A loop that offers exposed backbone beside a greasy stretch of helix sets a binder a double problem. Polar groups taken out of water need new hydrogen-bond partners, while the nonpolar surface next door needs close cover, and charged side chains around the edge have to be accommodated too. A thioesterase from Lawsonella presented such a site to the nanobody followed here. All structures and outcomes below were predicted by computer, and none was tested in the laboratory.

The target sequence, which may be one domain of the enzyme, was: MSPRAGNYSCELEIRWSDFDQLGEVTDTTYVELAREARLRFVKDTWIRRGFTAPPMVVRHLEVDYLKPLLFGMEKVKVELTVQAVTASSYTLRHELRDERGDVVAVVDSVLVAFDVDSRRQVELEPALQLMLTEYQAAADGEQ

The starting nanobody was: EVQLVESGGGVVQPGGSLRLSCVASRITYRILQMAWYRQTPGNQRDWLATINSAGTAYYADSVKGRFTVSRDNAKNTVYLQMNSLRPEDTALYYCRDDVRRYWGQGTLVTVSS

A model of the two together, with the target as the first chain:
């Protein structure tokens, strides 16, 4: 695999009920699409490799709304990049693109692992941390 | 509750090999995703390797190529094969259930001439 291609992408369908009366996708739908893309990312990477996905919660969420998704658009492509990995969290960037390839929104989420029984934040497994670094953008200026 | 029991530790000369085992104390407890760690006095536990139920494994750079994690699902057991041992591998070795976050009691490995 090329060292430059650490990104994950998937296509999601936009449903008729996602559009408002102005023919635009509602602001909350962008967050829902990002969440769906993240679930697919975990399924296609960690779970597909045979590991158990820990329960995760979103600690922090940022959204930049750049262009509307308009009535008649049926699909959105979501490109995911791991921005940061720590012992306790990771940050996932979701770039949502319309069918023309234009970025319509950027969603950044900070995710933390959570233990349901103790109801506390827990550290990320080291194997998960290592897997997540495979999806980080390459650092510019590194020789 | 469930106990994870490591075994196979001992004294070995540099360059030698040792195989550690980790088994759950209850027959109904299925090991799923298991990891090996080690600890020297005054230091944090260092992650060494993780293996899932299908046998897929990840390794820390410090042991890659020298250590191999494996499992025998019929025996509900995870192994750590340690080759080309060095004095700096001297440590207390733990297995851990990564899903349920249980630790074993540890088994001591001493590498000395």
């Amino acid at each position: 695999m090329s060292p430059r291609a650490g990104n994950y992408s998937c296509e999601l369908e936009i449903r008729w009920s996602d559009f408002d009366q102005l023919g635009e996708v509602t602001d909350t739908t962008y967050v829902e699409l990002a969440r769906e893309a993240r679930l697919r990312f975990v399924k296609d990477t960690w779970i597909r490799r045979g590991f158990t996905a820990p329960p995760m919660v979103v600690r922090h969420l940022e959204v930049d709304y750049l262009k509307p998704l308009l009535f008649g658009m049926e699909k959105v492509k979501v490109e995911l990049t791991v921005q940061a990995v720590t012992a306790s969290s990771y940050t996932l960037r979701h770039e949502l693109r319309d069918e023309r390839g234009d970025v319509v929104a950027v969603v950044d989420s900070v995710l933390v692992a959570f233990d349901v029984d103790s109801r506390r934040q827990v550290e990320l497994e080291p194997a998960l941390q290592l897997m997540l670094t495979e999806y980080q953008a390459a650092a510019d200026g590194e020789q | 509750e469930v106990q994870l029991v490591e075994s196979g530790g001992g004294v070995v000369q540099p360059g030698g090999s040792l195989r550690l085992s980790c088994v759950a104390s209850r027959i109904t407890y299925r090991i799923l995703q298991m990891a090996w760690y080690r600890q020297t006095p005054g230091n944090q536990r260092d992650w060494l390797a993780t293996i899932n139920s299908a046998g897929t494994a990840y390794y820390a750079d410090s042991v890659k190529g020298r250590f191999t994690v494996s499992r025998d699902n019929a025996k509900n057991t995870v192994y750590l094969q340690m080759n080309s041992l060095r004095p700096e591998d001297t440590a207390l070795y733990y297995c851990r259930d990564d899903v349920r976050r249980y630790w074993g009691q540890g088994t001591l490995v001493t590498v000395s001439s």

Residues are numbered sequentially along each chain, so the nanobody's numbers do not follow an antibody scheme. On the target, a helix carrying Trp46, Arg48 and Arg49 ran into a loop of Gly50, Phe51 and Thr52. Nearby, another loop bearing Val122 and Glu125 led into a helix with Pro126, Ala127, Leu130 and Met131.

In the starting model, the binder's Gln33 in CDR1 and Asn52 in CDR2 hydrogen-bonded to the target backbone between Arg49 and Thr52. Framework Trp47 and CDR2 residues Thr50 and Tyr58 covered the nonpolar helix. From CDR3, Asp98, Val99 and Arg101 rested against the target's Glu125, Thr52 and Val122, respectively. Each variant was made from the best design so far and compared with it, and mutations always refer to the binder.

The first variant combined Q33M in CDR1 with D98N in CDR3 and gave a large predicted loss. Gln33 had lain against the target's Phe51 and bonded to the backbone of Thr52, while Asp98 had touched Glu125. The variant could not be placed reliably on the target, so its contacts were unknown. Methionine cannot reproduce the hydrogen bonding of an amide, which suggested a cause, although the pairing left the blame unassigned. The starting design was retained.

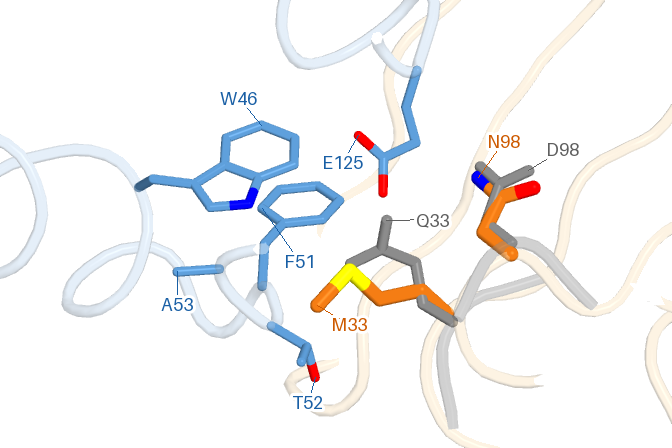
Q33M and D98N laid onto the earlier design's pose near target Phe51, Thr52 and Glu125, with old side chains in gray, new ones in orange and target residues in blue. Throughout, dashed lines are the polar contacts of just the one model drawn; some don't hold up in repeat predictions, and the text doesn't count them.

Y58F in CDR2, made together with D98T in CDR3, was predicted to bind more tightly. Tyr58 had hydrogen-bonded to the target's Arg49 and covered Phe51, Ala127, Leu130 and Met131. Phenylalanine gave up that bond but stayed on the helix, and now lay against Trp46 and Arg49 in place of Phe51. Thr98 touched Glu125 as the aspartate had, without setting one negative charge beside another. Either a more nonpolar ring or relief of repulsion could have contributed, and both mutations were carried forward.

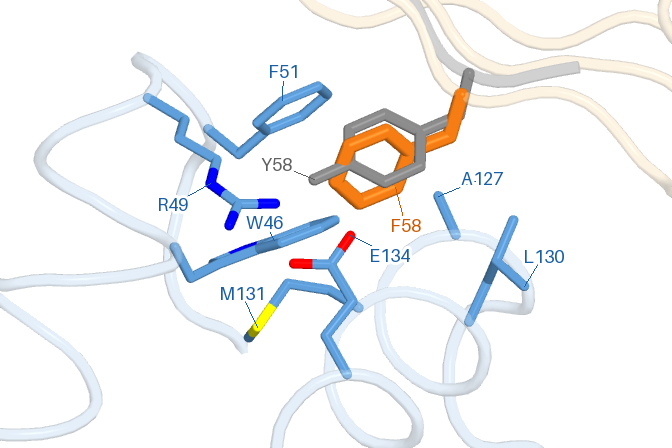
Y58F among target Trp46, Arg49, Phe51, Ala127, Leu130 and Met131.

A54K in CDR2 left predicted affinity about the same. Ala54 had made no steady contact, and the lysine only grazed the target's Gly50. A long, charged side chain at the rim can remain in water, at little cost and with little return. The mutation was not kept.

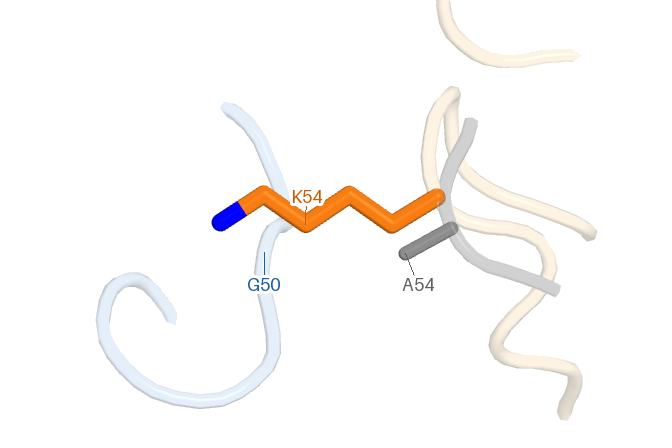
A54K beside target Gly50.

N52S, also in CDR2, produced a large predicted gain. Asn52 had bonded to the backbone of the target's Arg49 and Gly50. Serine kept the bond to Arg49 and still sat against Gly50 and Phe51, but the larger change was in its neighbors. The binder's Ser53 now bonded to the Gly50 backbone, including through its own main chain, and Thr56 bonded to the Arg49 backbone, while Phe58 lost touch with Trp46. The shorter side chain probably let CDR2 settle closer to the target loop. This became the best design so far.

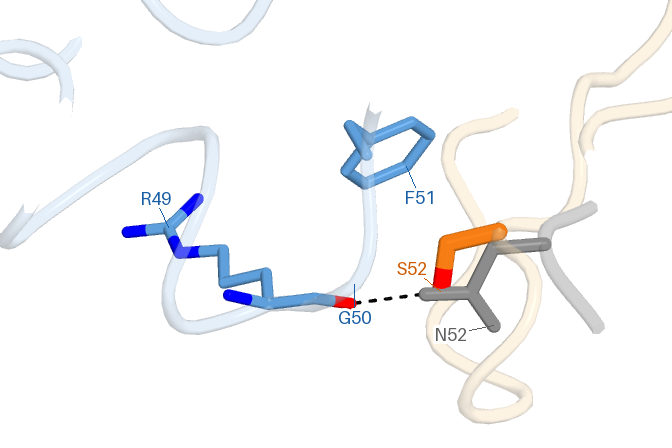
N52S against target Arg49, Gly50 and Phe51.

Pairing T56I in CDR2 with R101H in CDR3 made no appreciable difference to the ranking. Isoleucine kept the threonine's contact with the target's Arg49 and Phe51 but could not form its backbone hydrogen bond. Arg101 had reached Asp115 and Val122, whereas histidine found no lasting partner. The target's Glu125, which in the best design so far bonded to Gln33, switched to the binder's Thr50. The lost contacts were apparently either minor or offset, and neither mutation was adopted.

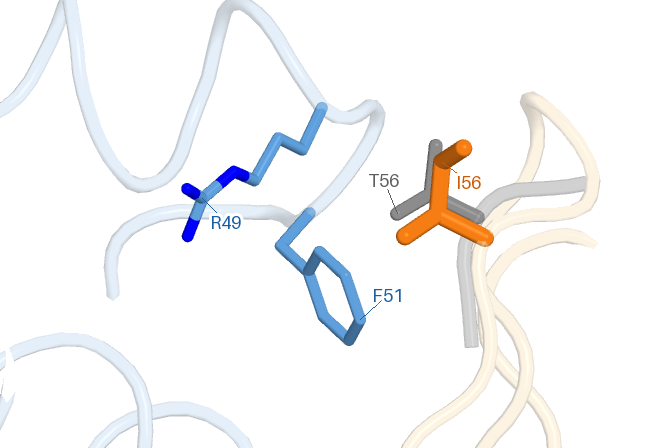
T56I next to target Arg49 and Phe51.

F58D was expected to reduce affinity severely. In the best design so far, this CDR2 ring spanned the target's Arg49, Phe51, Ala127, Leu130 and Met131, and with aspartate no dependable complex emerged. A short carboxylate would leave much of that surface uncovered and would be costly to remove from water among nonpolar groups. Phe58 stayed.

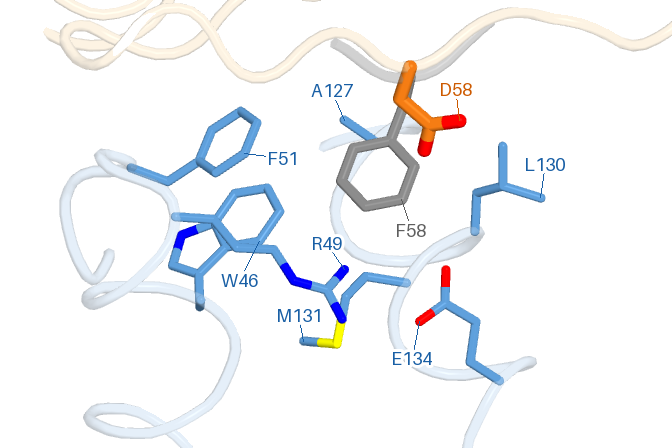
F58D laid onto the earlier design's pose, among target Arg49, Phe51, Ala127, Leu130 and Met131.

With T98I, the design ranked about level with its parent. Thr98 in CDR3 was by now only brushing the target's Glu125. Isoleucine made fuller contact, and the binder's Thr50 gained a hydrogen bond to the same glutamate. Extra hydrocarbon against a charged, solvent-loving residue seemed to offer little, so threonine remained.

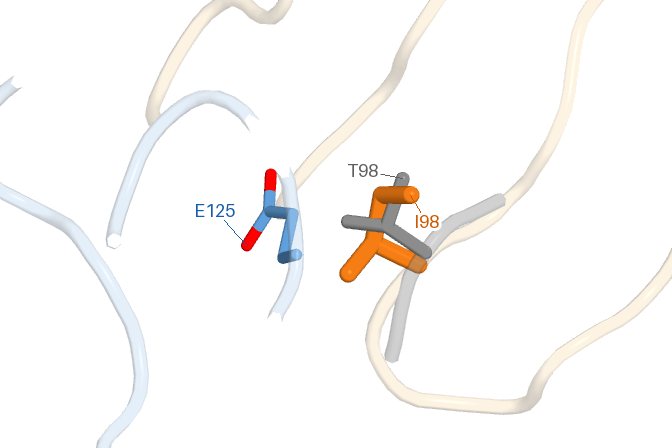
T98I beside target Glu125.

S52L was predicted to bind much more weakly and was discarded. Leucine still touched the target's Gly50 and Phe51 but lacked the serine's hydrogen bond to the Arg49 backbone. Ser53 lost its main-chain bond with Gly50, and Gln33 lost its contacts with Phe51 and Glu125. A branched, nonpolar side chain probably wedged the loops apart where they had fitted closely.

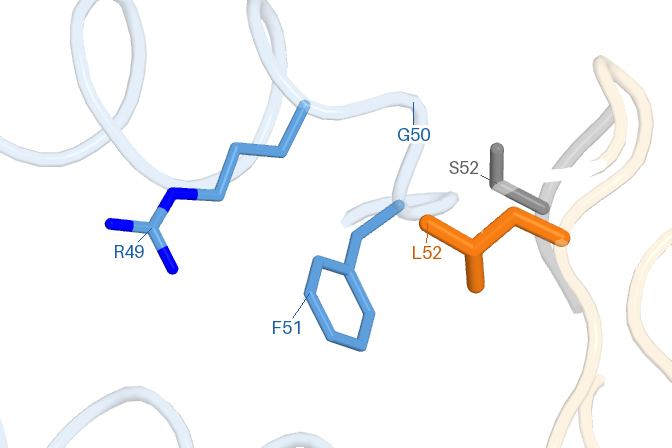
S52L against target Arg49, Gly50 and Phe51.

S52W likewise ranked far lower and was dropped. Tryptophan reached the target's Arg49, Phe51 and Ala127 and even hydrogen-bonded to Glu125. However, the serine's bond to the Arg49 backbone was gone, Thr56 lost both its bond to that backbone and its contact with Phe51, and Gln33 no longer bonded to Glu125. The large ring appeared to make its own contacts at the expense of its neighbors.

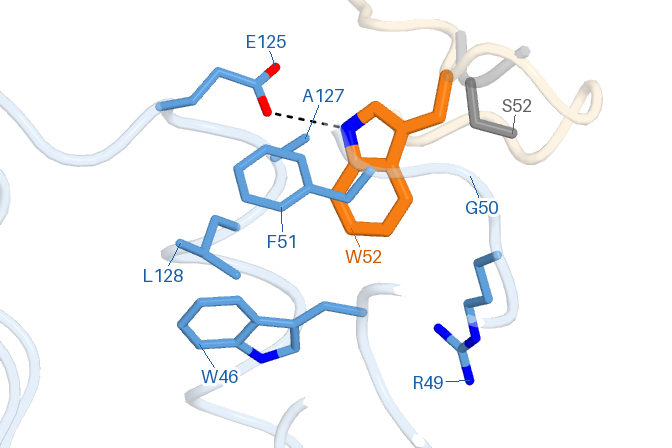
S52W among target Arg49, Gly50, Phe51, Glu125 and Ala127.

Q33L in CDR1 and T56L in CDR2 together brought a large predicted loss, and the model gave no trustworthy binding position. Gln33 had bonded to the target's Thr52 backbone and to Glu125, and Thr56 to the Arg49 backbone. Leucine could supply none of these bonds. Since isoleucine had been tolerated at position 56, suspicion fell on position 33, though this variant could not establish it. Both original residues were kept.

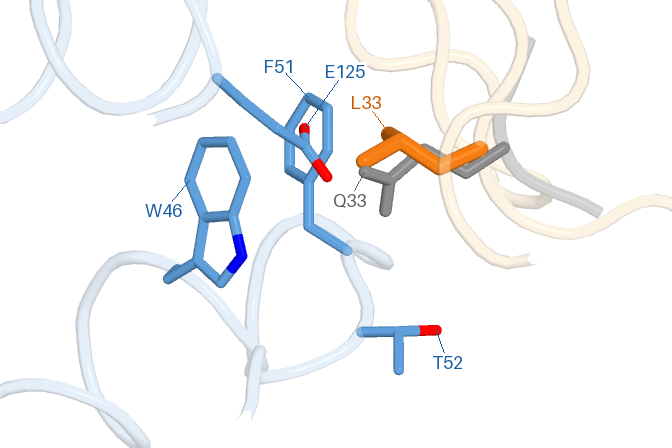
Q33L laid onto the earlier design's pose near target Phe51, Thr52 and Glu125.

S52A in CDR2 with R101Q in CDR3 was expected to hurt binding. Alanine stayed against the target's Gly50 and Phe51 without bonding to Arg49, and Ser53 lost its main-chain bond with Gly50. Gln101 merely skimmed Asp115, where arginine had contacted both Asp115 and Val122. The binder's Trp47 also came away from Leu130, and Glu125 traded Gln33 for Thr50. With changes spread so widely, neither mutation could be singled out, and the pair was set aside.

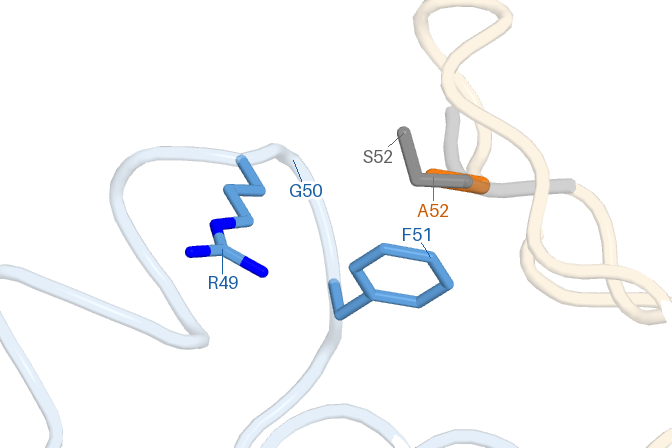
S52A, from the variant that also carried R101Q, beside target Arg49, Gly50 and Phe51.

S52A on its own also ranked lower, showing that a predicted loss did not require R101Q. The bond from position 52 to the target's Arg49 backbone disappeared again, as did the main-chain bond between Ser53 and Gly50. New contacts from Thr50 to Glu125 and from Phe58 to Trp46 did not compensate. Alanine is essentially serine without its hydroxyl, so small size alone was evidently not enough, and Ser52 stayed.

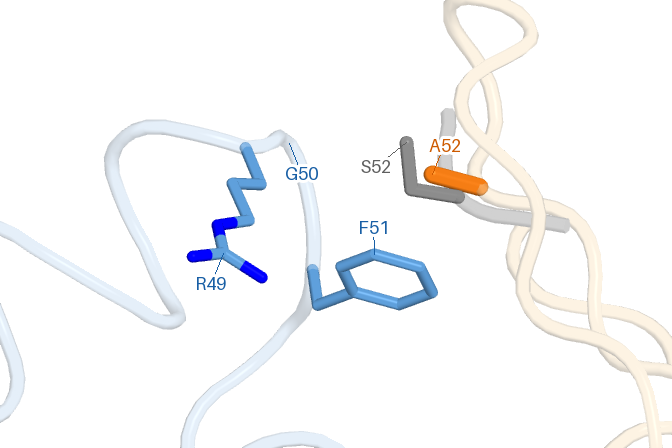
S52A as a single mutation, with target Arg49, Gly50 and Phe51.

The CDR2 pair S52D and A54S was predicted to weaken binding greatly, and no credible pose was obtained. Ala54 had only lightly touched the target's Arg49 and Gly50, so the replacement of Ser52 was the likelier cause, although it was not isolated. Aspartate normally cannot donate a hydrogen bond, and its charge would be poorly placed if it faced backbone carbonyls. Neither mutation went forward.

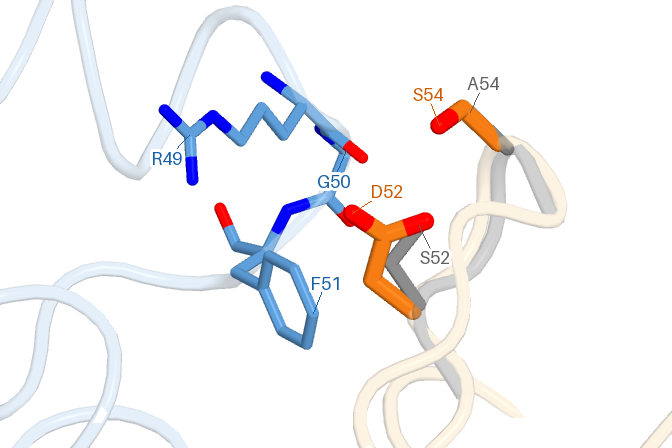
S52D and A54S laid onto the earlier design's pose at target Arg49, Gly50 and Phe51.

T56D was predicted to be roughly neutral. Aspartate exchanged the threonine's bond to the target's Arg49 backbone for a salt bridge with that arginine, and still touched Phe51. The binder's Thr50 picked up Glu125, and Phe58 regained Trp46. Surface salt bridges often barely repay the cost of shedding water, which may explain why nothing was gained. The best design so far was unchanged.

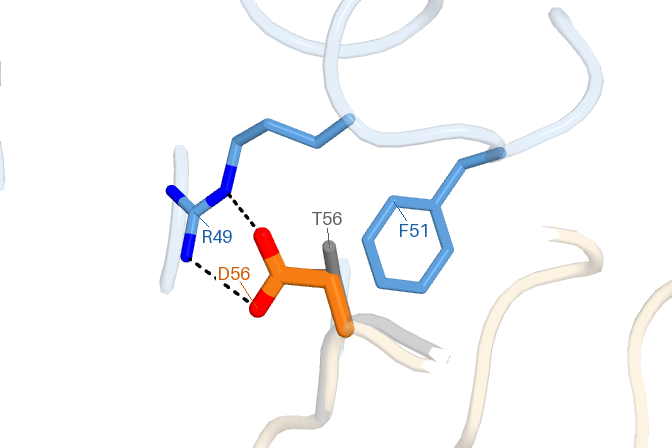
T56D beside target Arg49 and Phe51.

S52N, which restored the starting residue, came with Y59T in CDR2, and the variant ranked much lower. Position 59 hardly reached the target's Leu130 with either side chain. Asparagine again bonded to the backbone of Arg49 and Gly50, and Phe58 touched Trp46, but the backbone bonds made by Ser53 and Thr56 vanished. This mirrored the earlier N52S result and pointed to position 52, without clearing Y59T. The variant was rejected.

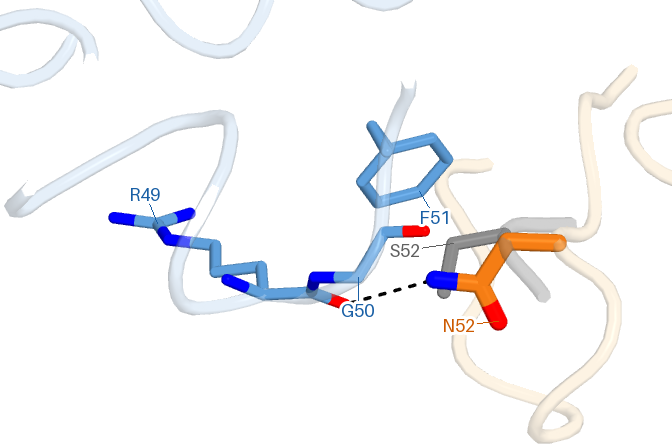
S52N against target Arg49, Gly50 and Phe51.

T56A caused no clear predicted change and was not retained. Alanine remained against the target's Arg49 and Phe51 without the backbone hydrogen bond. Isoleucine and aspartate had also done without that bond, so it appeared dispensable, perhaps a by-product of the close fit around Ser52.

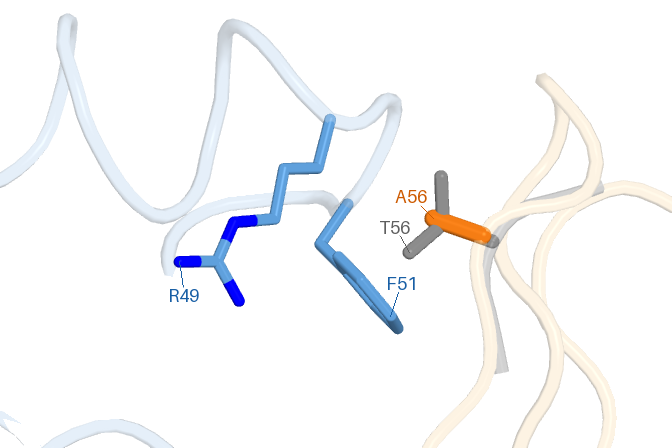
T56A next to target Arg49 and Phe51.

Q33L alone was expected to reduce affinity sharply, and again the binder had no well-defined place on the target. This single CDR1 mutation was thus sufficient for a loss like the one seen alongside T56L. Leucine might have suited the target's Phe51, but it offered nothing to the Thr52 backbone or Glu125. Together with the methionine variant, this suggested that the position needed a hydrogen-bonding side chain, and Gln33 was kept.

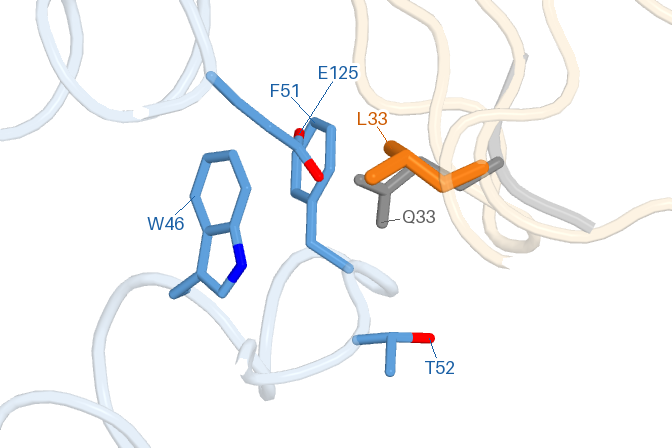
Q33L as a single mutation, laid onto the earlier design's pose near target Phe51, Thr52 and Glu125.

Q33D in CDR1 combined with A54K in CDR2 gave a predicted gain. Like glutamine, Asp33 lay against the target's Phe51 and bonded to the Thr52 backbone. It gave up the bond to Glu125, but added packing against Thr52 and a bond to its side chain. Lys54 rested along Arg49 and Gly50, which alanine had scarcely touched, and bonded to the Arg48 backbone, plausibly because a positive charge suits the carbonyls at the end of a helix. A54K had been neutral earlier, but that was before N52S, so the credit could not be assigned to Q33D alone. Both mutations were kept.

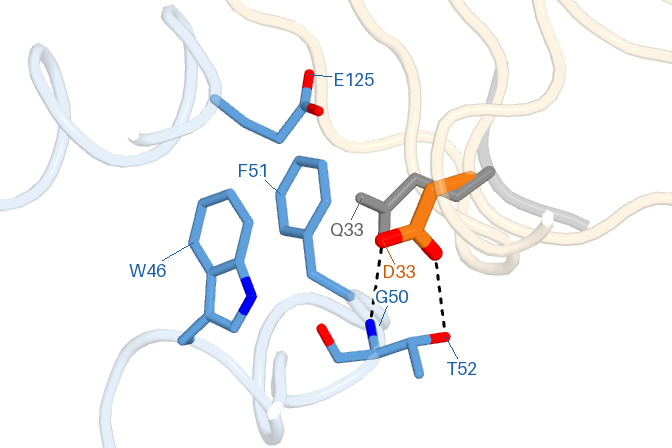
Q33D with target Phe51, Thr52 and Glu125.

That variant was the best overall, carrying Q33D, N52S, A54K, Y58F and D98T. It ranked far above the starting nanobody, and its interface was predicted with confidence.

Its sequence was: EVQLVESGGGVVQPGGSLRLSCVASRITYRILDMAWYRQTPGNQRDWLATISSKGTAFYADSVKGRFTVSRDNAKNTVYLQMNSLRPEDTALYYCRDTVRRYWGQGTLVTVSS

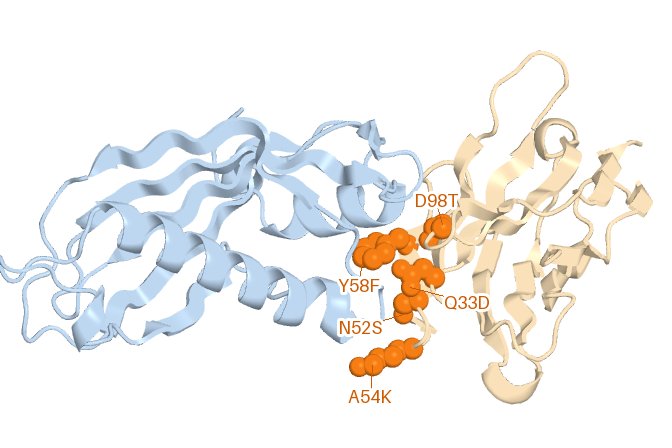
The whole final complex, with the target in pale blue, the binder in pale orange and the side chains that differ from the start as orange spheres.

For this target, the predictions favored a binder that closely matched the backbone from Arg48 to Thr52 while covering the adjoining nonpolar helix. Binder position 52 did best with serine, small enough to let Ser53 meet the target's Gly50 and able to bond to Arg49 itself. Position 33 favored a hydrogen-bonding partner for the target's Thr52, either glutamine or, in company with Lys54, aspartate. An aromatic ring at position 58, alongside the unvaried Trp47, suited the target surface around Ala127 and Leu130.

Binder positions 54, 56, 98 and 101 appeared more forgiving. The best design held lysine, threonine, threonine and arginine there, and an added salt bridge or extra contact at these edges did not by itself bring a predicted gain. The predictions argued against bulk or loss of the hydroxyl at position 52, a purely nonpolar side chain at position 33, and a small, negatively charged residue in place of the ring at position 58.